# Shaping a nanobody against a nuclear transport factor 2 family protein

The target was a nuclear transport factor 2 family protein from Pseudorhodoplanes sp.

Target sequence: MAEPVSRADVQAFYEALASRDPVRLAHCLADDVEWLMSGPVEIFSFCGYRRGKAAVVDYMARLVPSMFAVKRFEPEEIVIDGDKAAIINNIASVQKDTGRILTYQTAIFVVFSGGKVISLKGVADTFGMAEQLVGHLIDPYFCATVAAPKDVVTL

Starting nanobody, numbered sequentially along the chain: QVQLQESGGGLEQAGDSLRLSCAASGLSSSIYGSGWFRQAPGKEREFVAYINVSGSKIYYTNSVKGRFTISRDNAKNTVYLQMNSLKPEDTAVYYCARIFFPLNVHDPDDYDYWGQGTQVTVSS

Modelled complex:
């Protein structure tokens, strides 16, 4: 029977992420952690699958901070059930090479064992992020070969 | 290592204004929401105001709505409480606090870090 994750475990993980300290982050991860951030890896090098503590630490404590200065990483919604936490995050960061501000949401499912993260799966608004990274709207009619639904509401 | 320090308390007359500040150190401003609580003599600590990281969600207890304004400066890791139209009933020690799990922002037991408090006294 899997041991329930505590609020303290989730909080420690978030503090480690916010610190960008590779030692603190490594302490929160299982040796064989699986980490998936869904998205187009050809556009977002921080997307894709990584396995193992060393790979995730390099990704989150070196690669991501090399590109972005995180200004907000606020857990808006948190549901804890058993060994799992589901979290919606509001994120703001500054792209280091342009000074552009990126604001977006992510949804992540995190599985814990013994207070350590063994699995993280996440999705983000990667289209909105892409427009912010390039600094202009992406032509929505690029996908004109797939007709847009007539009832789509502009958000 | 985490430290929250309130300042700006004092003795005021009813109808006056006062601004409280709460500077934080050792704590990321990027993941914690902020709250103000107060404790009057002989009473339990009660919720006053809350502001999330972005400032997009703000909540006040009913007795201070329209008189008090919470705000934050994330670059300085500081939260403010502007207290206008003070009443003798506002007399209390005011505490700032930080919360990670923002589901029960009015509940003092859900807050993770607390300041030492600053006294506000309002004479009639």
């Amino acid at each position: 029977m899997a041991e329930p994750v505590s609020r303290a475990d989730v909080q420690a993980f978030y503090e480690a992420l916010a610190s960008r300290d590779p030692v603190r982050l490594a302490h929160c991860l299982a040796d064989d952690v699986e980490w998936l951030m869904s998205g187009p890896v050809e556009i977002f090098s921080f997307c894709g699958y990584r396995r193992g503590k060393a790979a995730v630490v390099d990704y989150m404590a070196r690669l991501v901070p090399s590109m972005f200065a995180v200004k907000r990483f606020e857990p808006e919604e948190i549901v804890i059930d058993g060994d799992k936490a589901a979290i919606i995050n509001n994120i703001a960061s500054v792209q280091k090479d342009t000074g552009r501000i990126l604001t977006y949401q992510t949804a992540i499912f995190v599985v814990f064992s013994g207070g350590k993260v063994i699995s993280l799966k996440g999705v983000a608004d990667t289209f909105g992020m892409a427009e912010q990274l390039v600094g202009h709207l992406i032509d929505p009619y690029f996908c004109a070969t797939v007709a847009a639904p007539k009832d789509v509401v502009t958000l | 290592q985490v430290q929250l320090q309130e300042s700006g308390g004092g003795l005021e007359q009813a109808g006056d204004s006062l601004r409280l500040s709460c500077a934080a150190s050792g704590l990321s401003s990027s993941i914690y929401g902020s709250g103000w609580f107060r404790q009057a003599p002989g009473k339990e600590r009660e919720f006053v105001a809350y502001i999330n990281v972005s400032g997009s969600k703000i909540y006040y207890t009913n007795s201070v709505k329209g008189r008090f304004t919470i705000s934050r400066d994330n670059a300085k890791n500081t939260v403010y409480l502007q207290m206008n139209s003070l009443k003798p009933e506002d007399t209390a020690v005011y505490y700032c606090a930080r919360i990670f799990f923002p589901l029960n922002v009015h509940d003092p037991d859900d807050y993770d870090y607390w300041g030492q408090g600053t006294q506000v006294t309002v004479s009639s």

All structures and binding effects described here were computed from models of the complex rather than measured.

## CDR3 and the surface around target Arg7 and Ile78

The first variant was L103W+D110E. In the binder's CDR3, Leu103 only grazed target Ile78, while Asp110 formed a salt bridge with target Arg7. The modelled interaction got much stronger, and this became the current lead. Trp103 lay against target Arg7, Ile78 and Ile80 and hydrogen-bonded to the Ile78 backbone, while Glu110 kept the salt bridge. An indole offers both a broad nonpolar face and a hydrogen-bond donor, which probably suited this site, although the paired substitutions shared the credit.

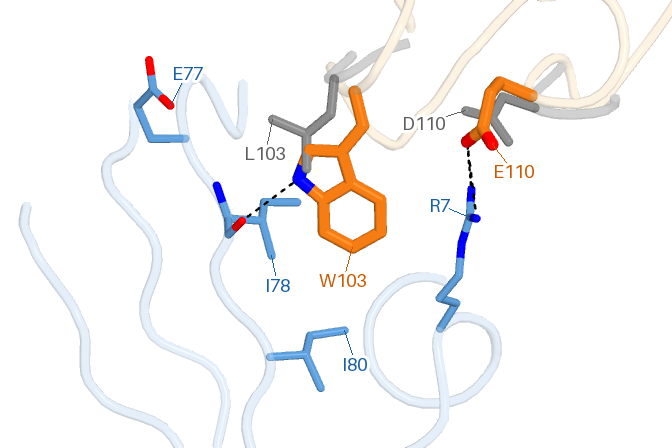
L103W+D110E beside target Arg7, Ile78 and Ile80, with old side chains in gray, new ones in orange and target residues in blue. In every panel, a dashed line is a polar contact in that particular model; the text follows the consensus of the predictions, so the two can differ.

V53Q+F101L altered two loops. Binder Val53 rested on target Arg72 and Glu74, with a backbone hydrogen bond to the latter, and Phe101 touched target Arg7, Val10 and Ile78. The variant was expected to be a much weaker binder than the current lead. Gln53 kept its neighbours but lost the hydrogen bond, and Leu101 exchanged target Val10 for Pro75. Either change could have been responsible.

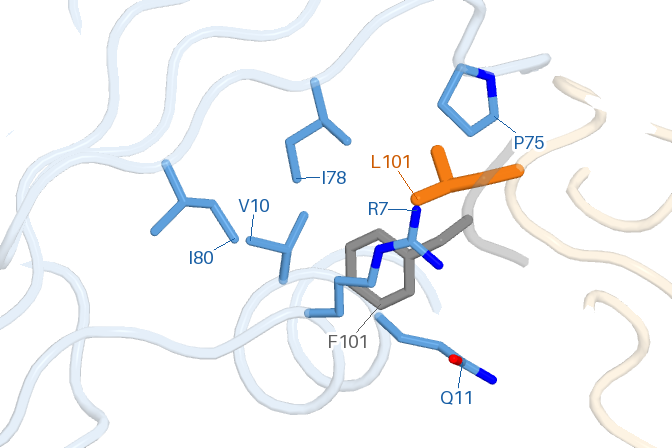
F101L among target Arg7, Val10, Pro75 and Ile78.

In P102S+P108E, two CDR3 prolines were replaced: Pro102 leaned on target Ile78, whereas Pro108 had no consistent partner. The pair was predicted to be damaging. Neither new residue held a contact with the target, and neighbouring Phe101 moved its packing from target Arg7 and Val10 toward Pro75 and Glu76. Proline restricts the backbone, so the loop may have lost some of its shape.

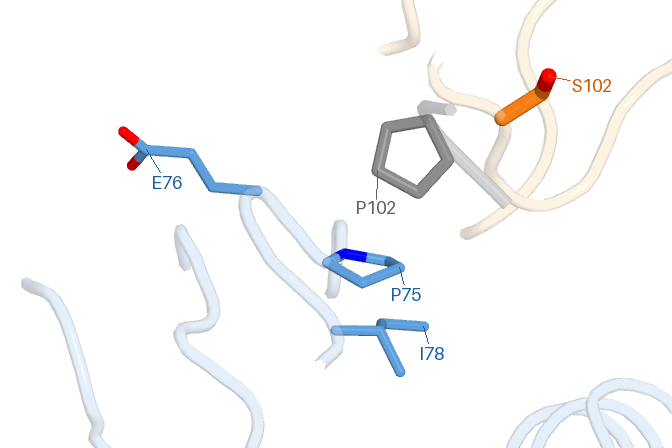
P102S near target Pro75, Glu76 and Ile78.

F101L then appeared alone, removing the ring that met target Arg7, Val10 and Ile78. The modelled interaction became much weaker. Leu101 again reached target Pro75 instead of Val10, and binder Lys57 lost its salt bridge to target Glu77. Hydrophobicity alone was apparently insufficient at this position, and the substitution could account for the earlier setback without any contribution from V53Q.

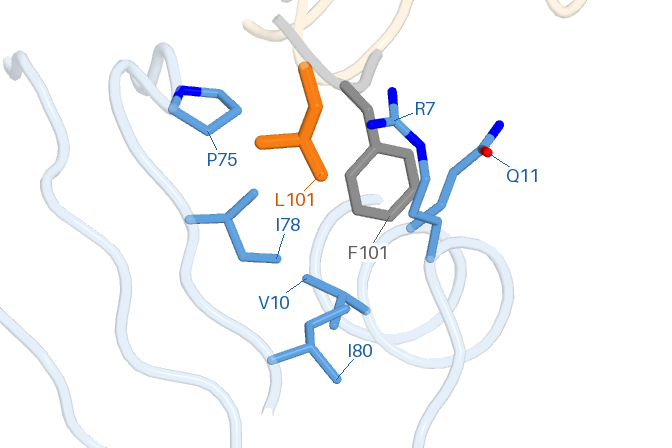
F101L with target Arg7, Val10, Gln11, Pro75 and Ile78.

## CDR1, CDR2 and their CDR3 neighbours

S28R+P102T combined a change at CDR1 Ser28, which brushed target Ala18, with replacement of the proline beside target Ile78. This was predicted to be severely damaging. No reliable bound arrangement emerged, so there were no contacts from which to explain the loss or apportion it.

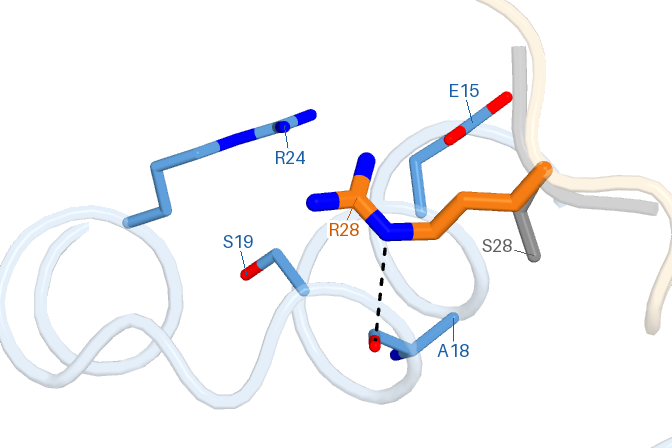
S28R near target Glu15, Ala18, Ser19 and Arg24.

Next came V53T+W103L, affecting the valine against target Arg72 and Glu74 and the tryptophan over target Arg7, Ile78 and Ile80. A weaker binder was expected. Thr53 retained both neighbours and hydrogen-bonded to Glu74, but Leu103 made only glancing contact with Arg7, and the bond to the Ile78 backbone disappeared. Loss of the indole seemed the likelier cause, though it was not isolated here.

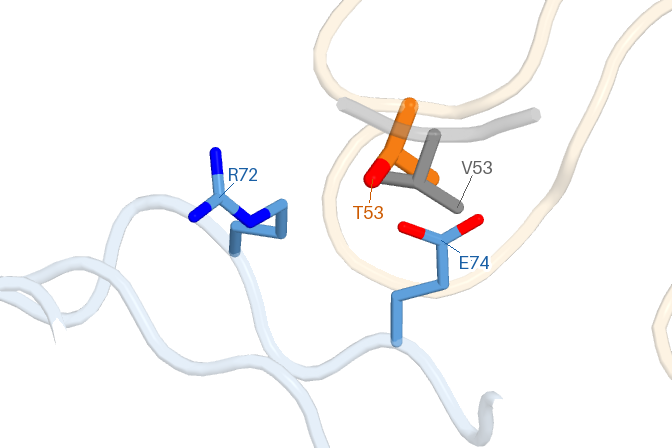
V53T beside target Arg72 and Glu74.

## CDR3 along the target helix

F100R put a charged side chain where binder Phe100 had nestled among target Val10, Gln11, Tyr14 and Pro75. The substitution was predicted to be advantageous and joined the current lead. Arg100 formed a salt bridge with target Glu15, and the nanobody shifted. CDR1 gave up contacts with target Tyr14, Arg72 and Phe73, while in CDR2, Ser54 gained a hydrogen bond to target Asn90 and Ser56 gained bonds to target Glu76 and Asn90. The benefit may have come from this repositioning as much as from the charge pair.

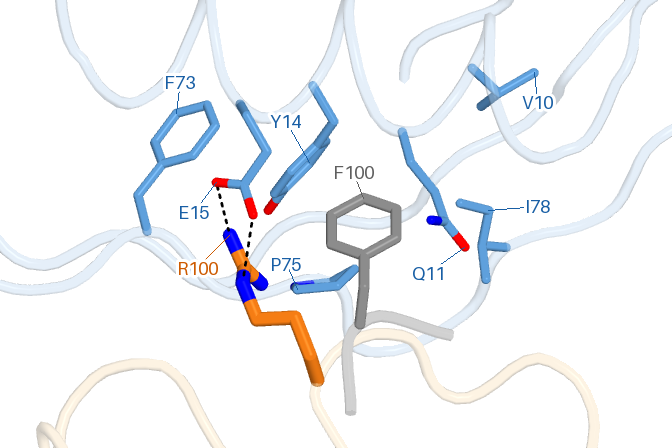
F100R with target Val10, Gln11, Tyr14, Glu15 and Pro75.

Y59Q+F101W was built on that background. Binder Tyr59 scarcely reached target Glu77, and Phe101 now lay along the target helix at Gln11, Tyr14 and Glu15. The variant was expected to be a stronger binder, and both substitutions were carried forward. Trp101 kept the helix contacts and added target Pro75, while Gln59 made no lasting contact. The larger ring plausibly helped by spanning helix and strand, but an effect of Y59Q could not be excluded.

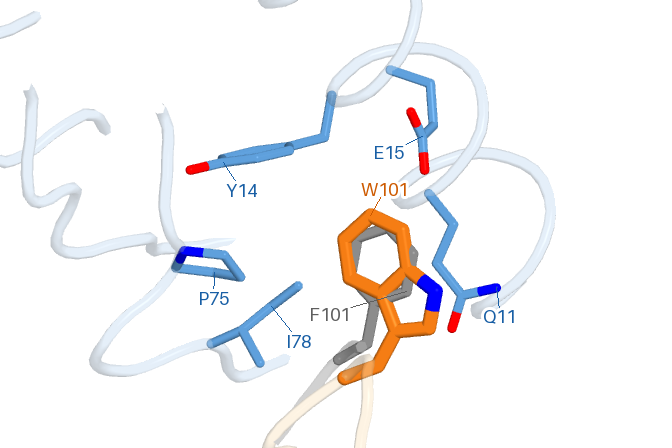
F101W against target Gln11, Tyr14, Glu15 and Pro75.

## CDR2 and the acidic strand

N52Q added a methylene to binder Asn52, which touched and hydrogen-bonded to target Glu74. Relative to the current lead, the modelled interaction got weaker. Gln52 contacted target Glu74 and Glu76 and bonded to the Pro75 backbone, but binder Val53, Ser54 and Ser56 lost hydrogen bonds to target Glu74, Asn90 and Glu76, respectively. The longer amide seemed to find its new partner at its neighbours' expense.

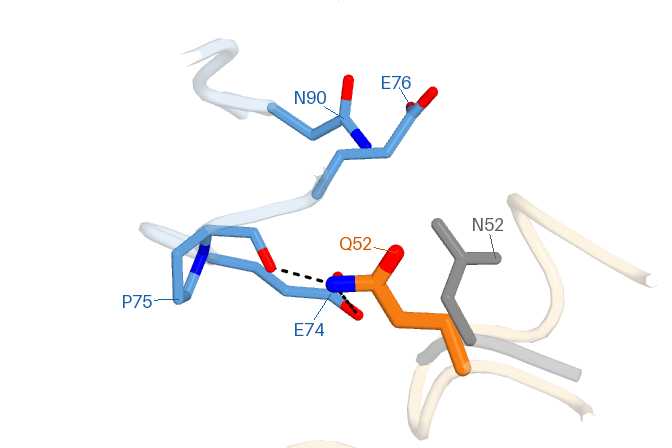
N52Q beside target Glu74, Pro75, Glu76 and Asn90.

N52Q+S56A repeated that change beside target Glu74 and also removed the hydroxyl of binder Ser56, a hydrogen-bond partner of target Glu76 and Asn90. The combination was predicted to be damaging. Gln52 now bonded to target Asn90 as well as the Pro75 backbone, but Ala56 hardly touched Asn90, and binder Val53 and Ser54 again lost bonds. The glutamine apparently could not replace the original network.

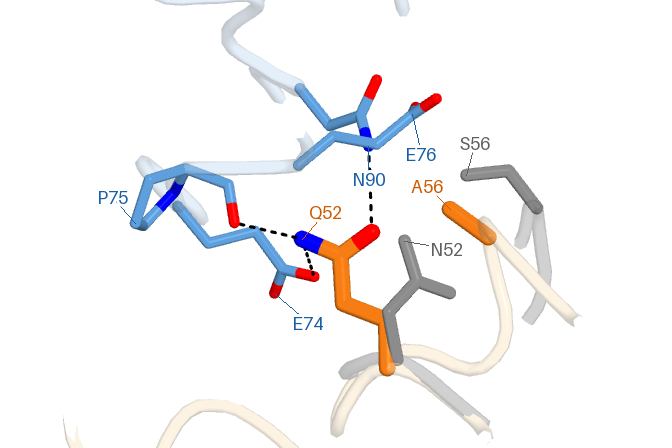
N52Q+S56A with target Glu74, Pro75, Glu76 and Asn90.

V53I enlarged the binder residue lying against target Arg72 and Glu74. It was predicted to be tolerated, with little change either way, and the current lead kept valine. Ile53 lost the Arg72 contact but preserved both its packing and its backbone hydrogen bond with Glu74, suggesting that Glu74 was the more important partner.

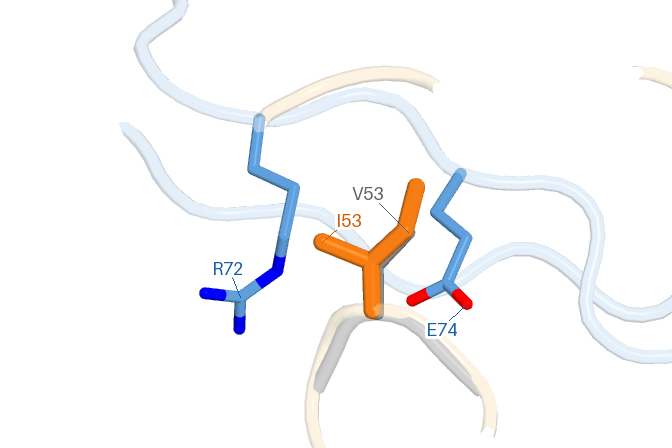
V53I next to target Arg72 and Glu74.

## The CDR3 tip between helix and strand

S56G+P102E replaced the serine bonded to target Glu76 and Asn90 and the proline that now sat on target Pro75 and Ile78. A far weaker binder was expected, and the nanobody could not be placed with confidence. Added flexibility, or a carboxylate near the target's glutamates, might have contributed, but neither idea could be checked against contacts.

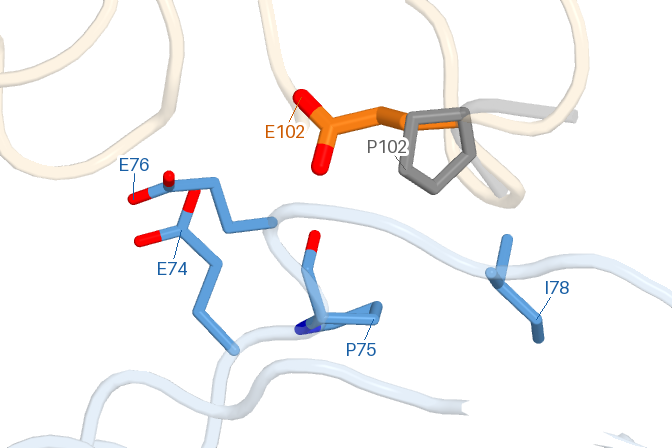
P102E laid onto the earlier design's pose, near target Glu74, Pro75, Glu76 and Ile78.

W101L+W103L exchanged both tryptophans at the binder's CDR3 tip. Trp101 covered target Gln11, Tyr14, Glu15 and Pro75. Trp103 by now touched target Arg7, Val10, Gln11, Ile78, Val79 and Ile80, and hydrogen-bonded to Gln11. The modelled interaction weakened sharply, leaving no dependable pose. Leucines presumably supplied too little surface to stand in for the indoles.

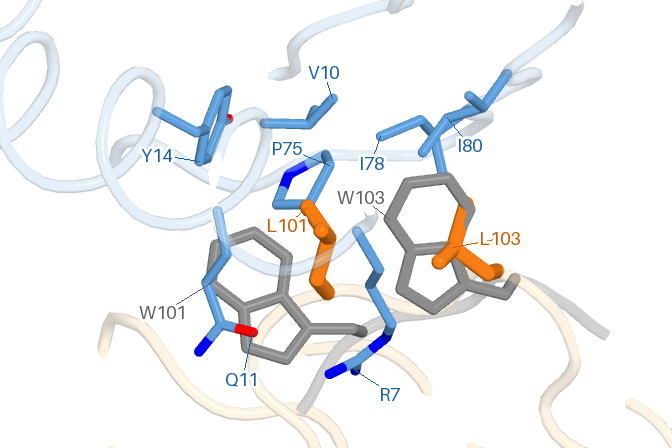
W101L+W103L with target Arg7, Val10, Gln11, Tyr14, Pro75 and Ile78.

P102A changed only the binder proline resting on target Pro75 and Ile78. It was predicted to be highly damaging. Ala102 kept just a faint contact with Ile78, and binder Trp103 lost target Val79. This isolated the proline's importance: its ring probably both filled space and held the flanking tryptophans in position.

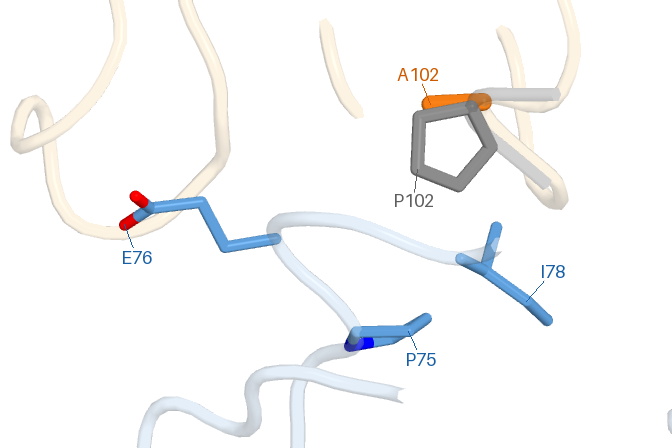
P102A beside target Pro75, Glu76 and Ile78.

With W101K+W103D, charges replaced the indoles that covered the target helix and the strand from Pro75 to Ile80. The variant was expected to be a much weaker binder. Its placement on the target was uncertain, so the explanation remained a chemical guess: possible pairings with target Glu15 and Arg7 would not repay the loss of aromatic packing.

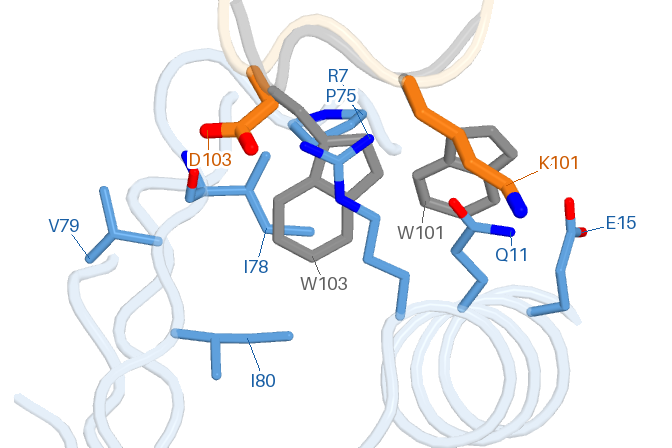
W101K+W103D laid onto the earlier design's pose, with target Arg7, Gln11, Glu15, Ile78 and Ile80.

S56L+P102H introduced larger residues at the serine bonded to target Glu76 and Asn90 and the proline over target Pro75 and Ile78. The modelled interaction got far weaker. His102 hydrogen-bonded to the target backbone at Pro75 and Glu76 but left Ile78. Leu56 only skimmed the serine's former partners, and binder Asn52 and Ser54 lost bonds to target Glu74. The histidine's new bonds apparently did not offset the disruption across both loops.

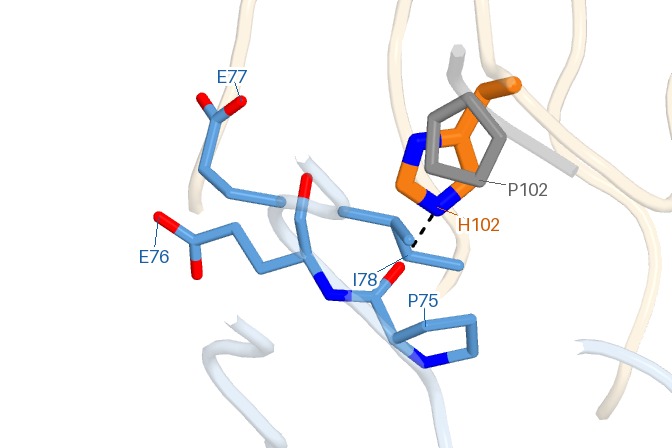
P102H along target Pro75, Glu76, Glu77 and Ile78.

W103L singled out the tryptophan that stretched from target Arg7, Val10 and Gln11 to Ile78, Val79 and Ile80. This alone was predicted to be very damaging. Leu103 still touched Arg7, Ile78 and Ile80 but lost the rest, including the Gln11 hydrogen bond. The nanobody moved, and its Asn52 and Val53 lost their bonds to target Glu74. Trp103 thus seemed to act as an anchor that also kept CDR2 in register.

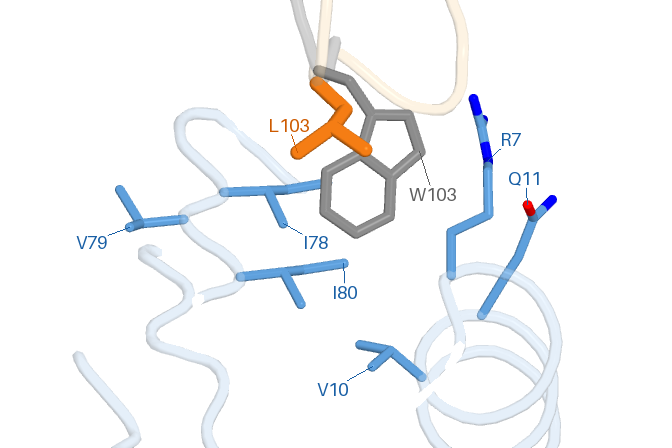
W103L among target Arg7, Val10, Gln11, Ile78, Val79 and Ile80.

P102R placed a positive charge at the binder position that met target Pro75 and Ile78. The result was expected to be a far weaker binder. Arg102 formed a salt bridge with target Glu74 and still touched Pro75, but it left Ile78, and binder Asn52 and Ser54 lost hydrogen bonds to Glu74. Charge complementarity probably could not compensate for losing the proline ring and disturbing CDR2.

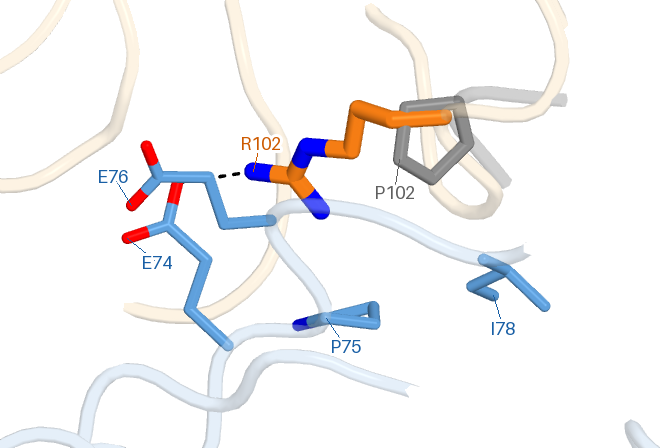
P102R near target Glu74, Pro75, Glu76 and Ile78.

## The whole interface

The best design overall carried Y59Q+F100R+F101W+L103W+D110E. It had a confidently modelled interface and was expected to be a much stronger binder than the starting nanobody.

Final sequence: QVQLQESGGGLEQAGDSLRLSCAASGLSSSIYGSGWFRQAPGKEREFVAYINVSGSKIQYTNSVKGRFTISRDNAKNTVYLQMNSLKPEDTAVYYCARIRWPWNVHDPDEYDYWGQGTQVTVSS

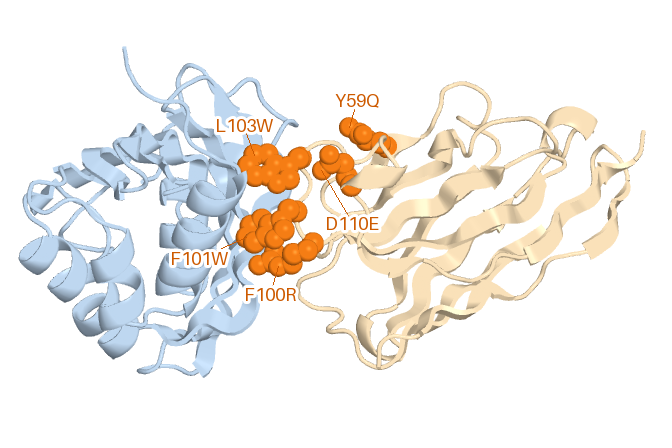
The final complex, with the target in pale blue, the binder in pale orange and side chains that differ from the start as orange spheres.

The predictions favoured a Trp-Pro-Trp segment at binder positions 101 to 103, spanning the target's helix and the strand from Pro75 to Ile80. Large aromatic side chains suited 101 and 103, where even leucine was costly. Proline was preferred at 102 in every comparison, including those in which its replacement made new polar contacts. Nearby, Glu110 paired with target Arg7, although its advantage over aspartate was never isolated. Arginine was favoured over phenylalanine at 100, possibly through its effect on the pose, since its salt bridge was not among the final design's contacts.

Against target Glu74, Glu76 and Asn90, the predictions favoured short polar side chains in CDR2, namely Asn52, Ser54 and Ser56, with valine or isoleucine at 53 and Lys57 pairing with target Glu77. They argued against lengthening Asn52, against shrinking or charging the CDR3 tip, and against accepting a new hydrogen bond or salt bridge without checking what the neighbouring residues lost.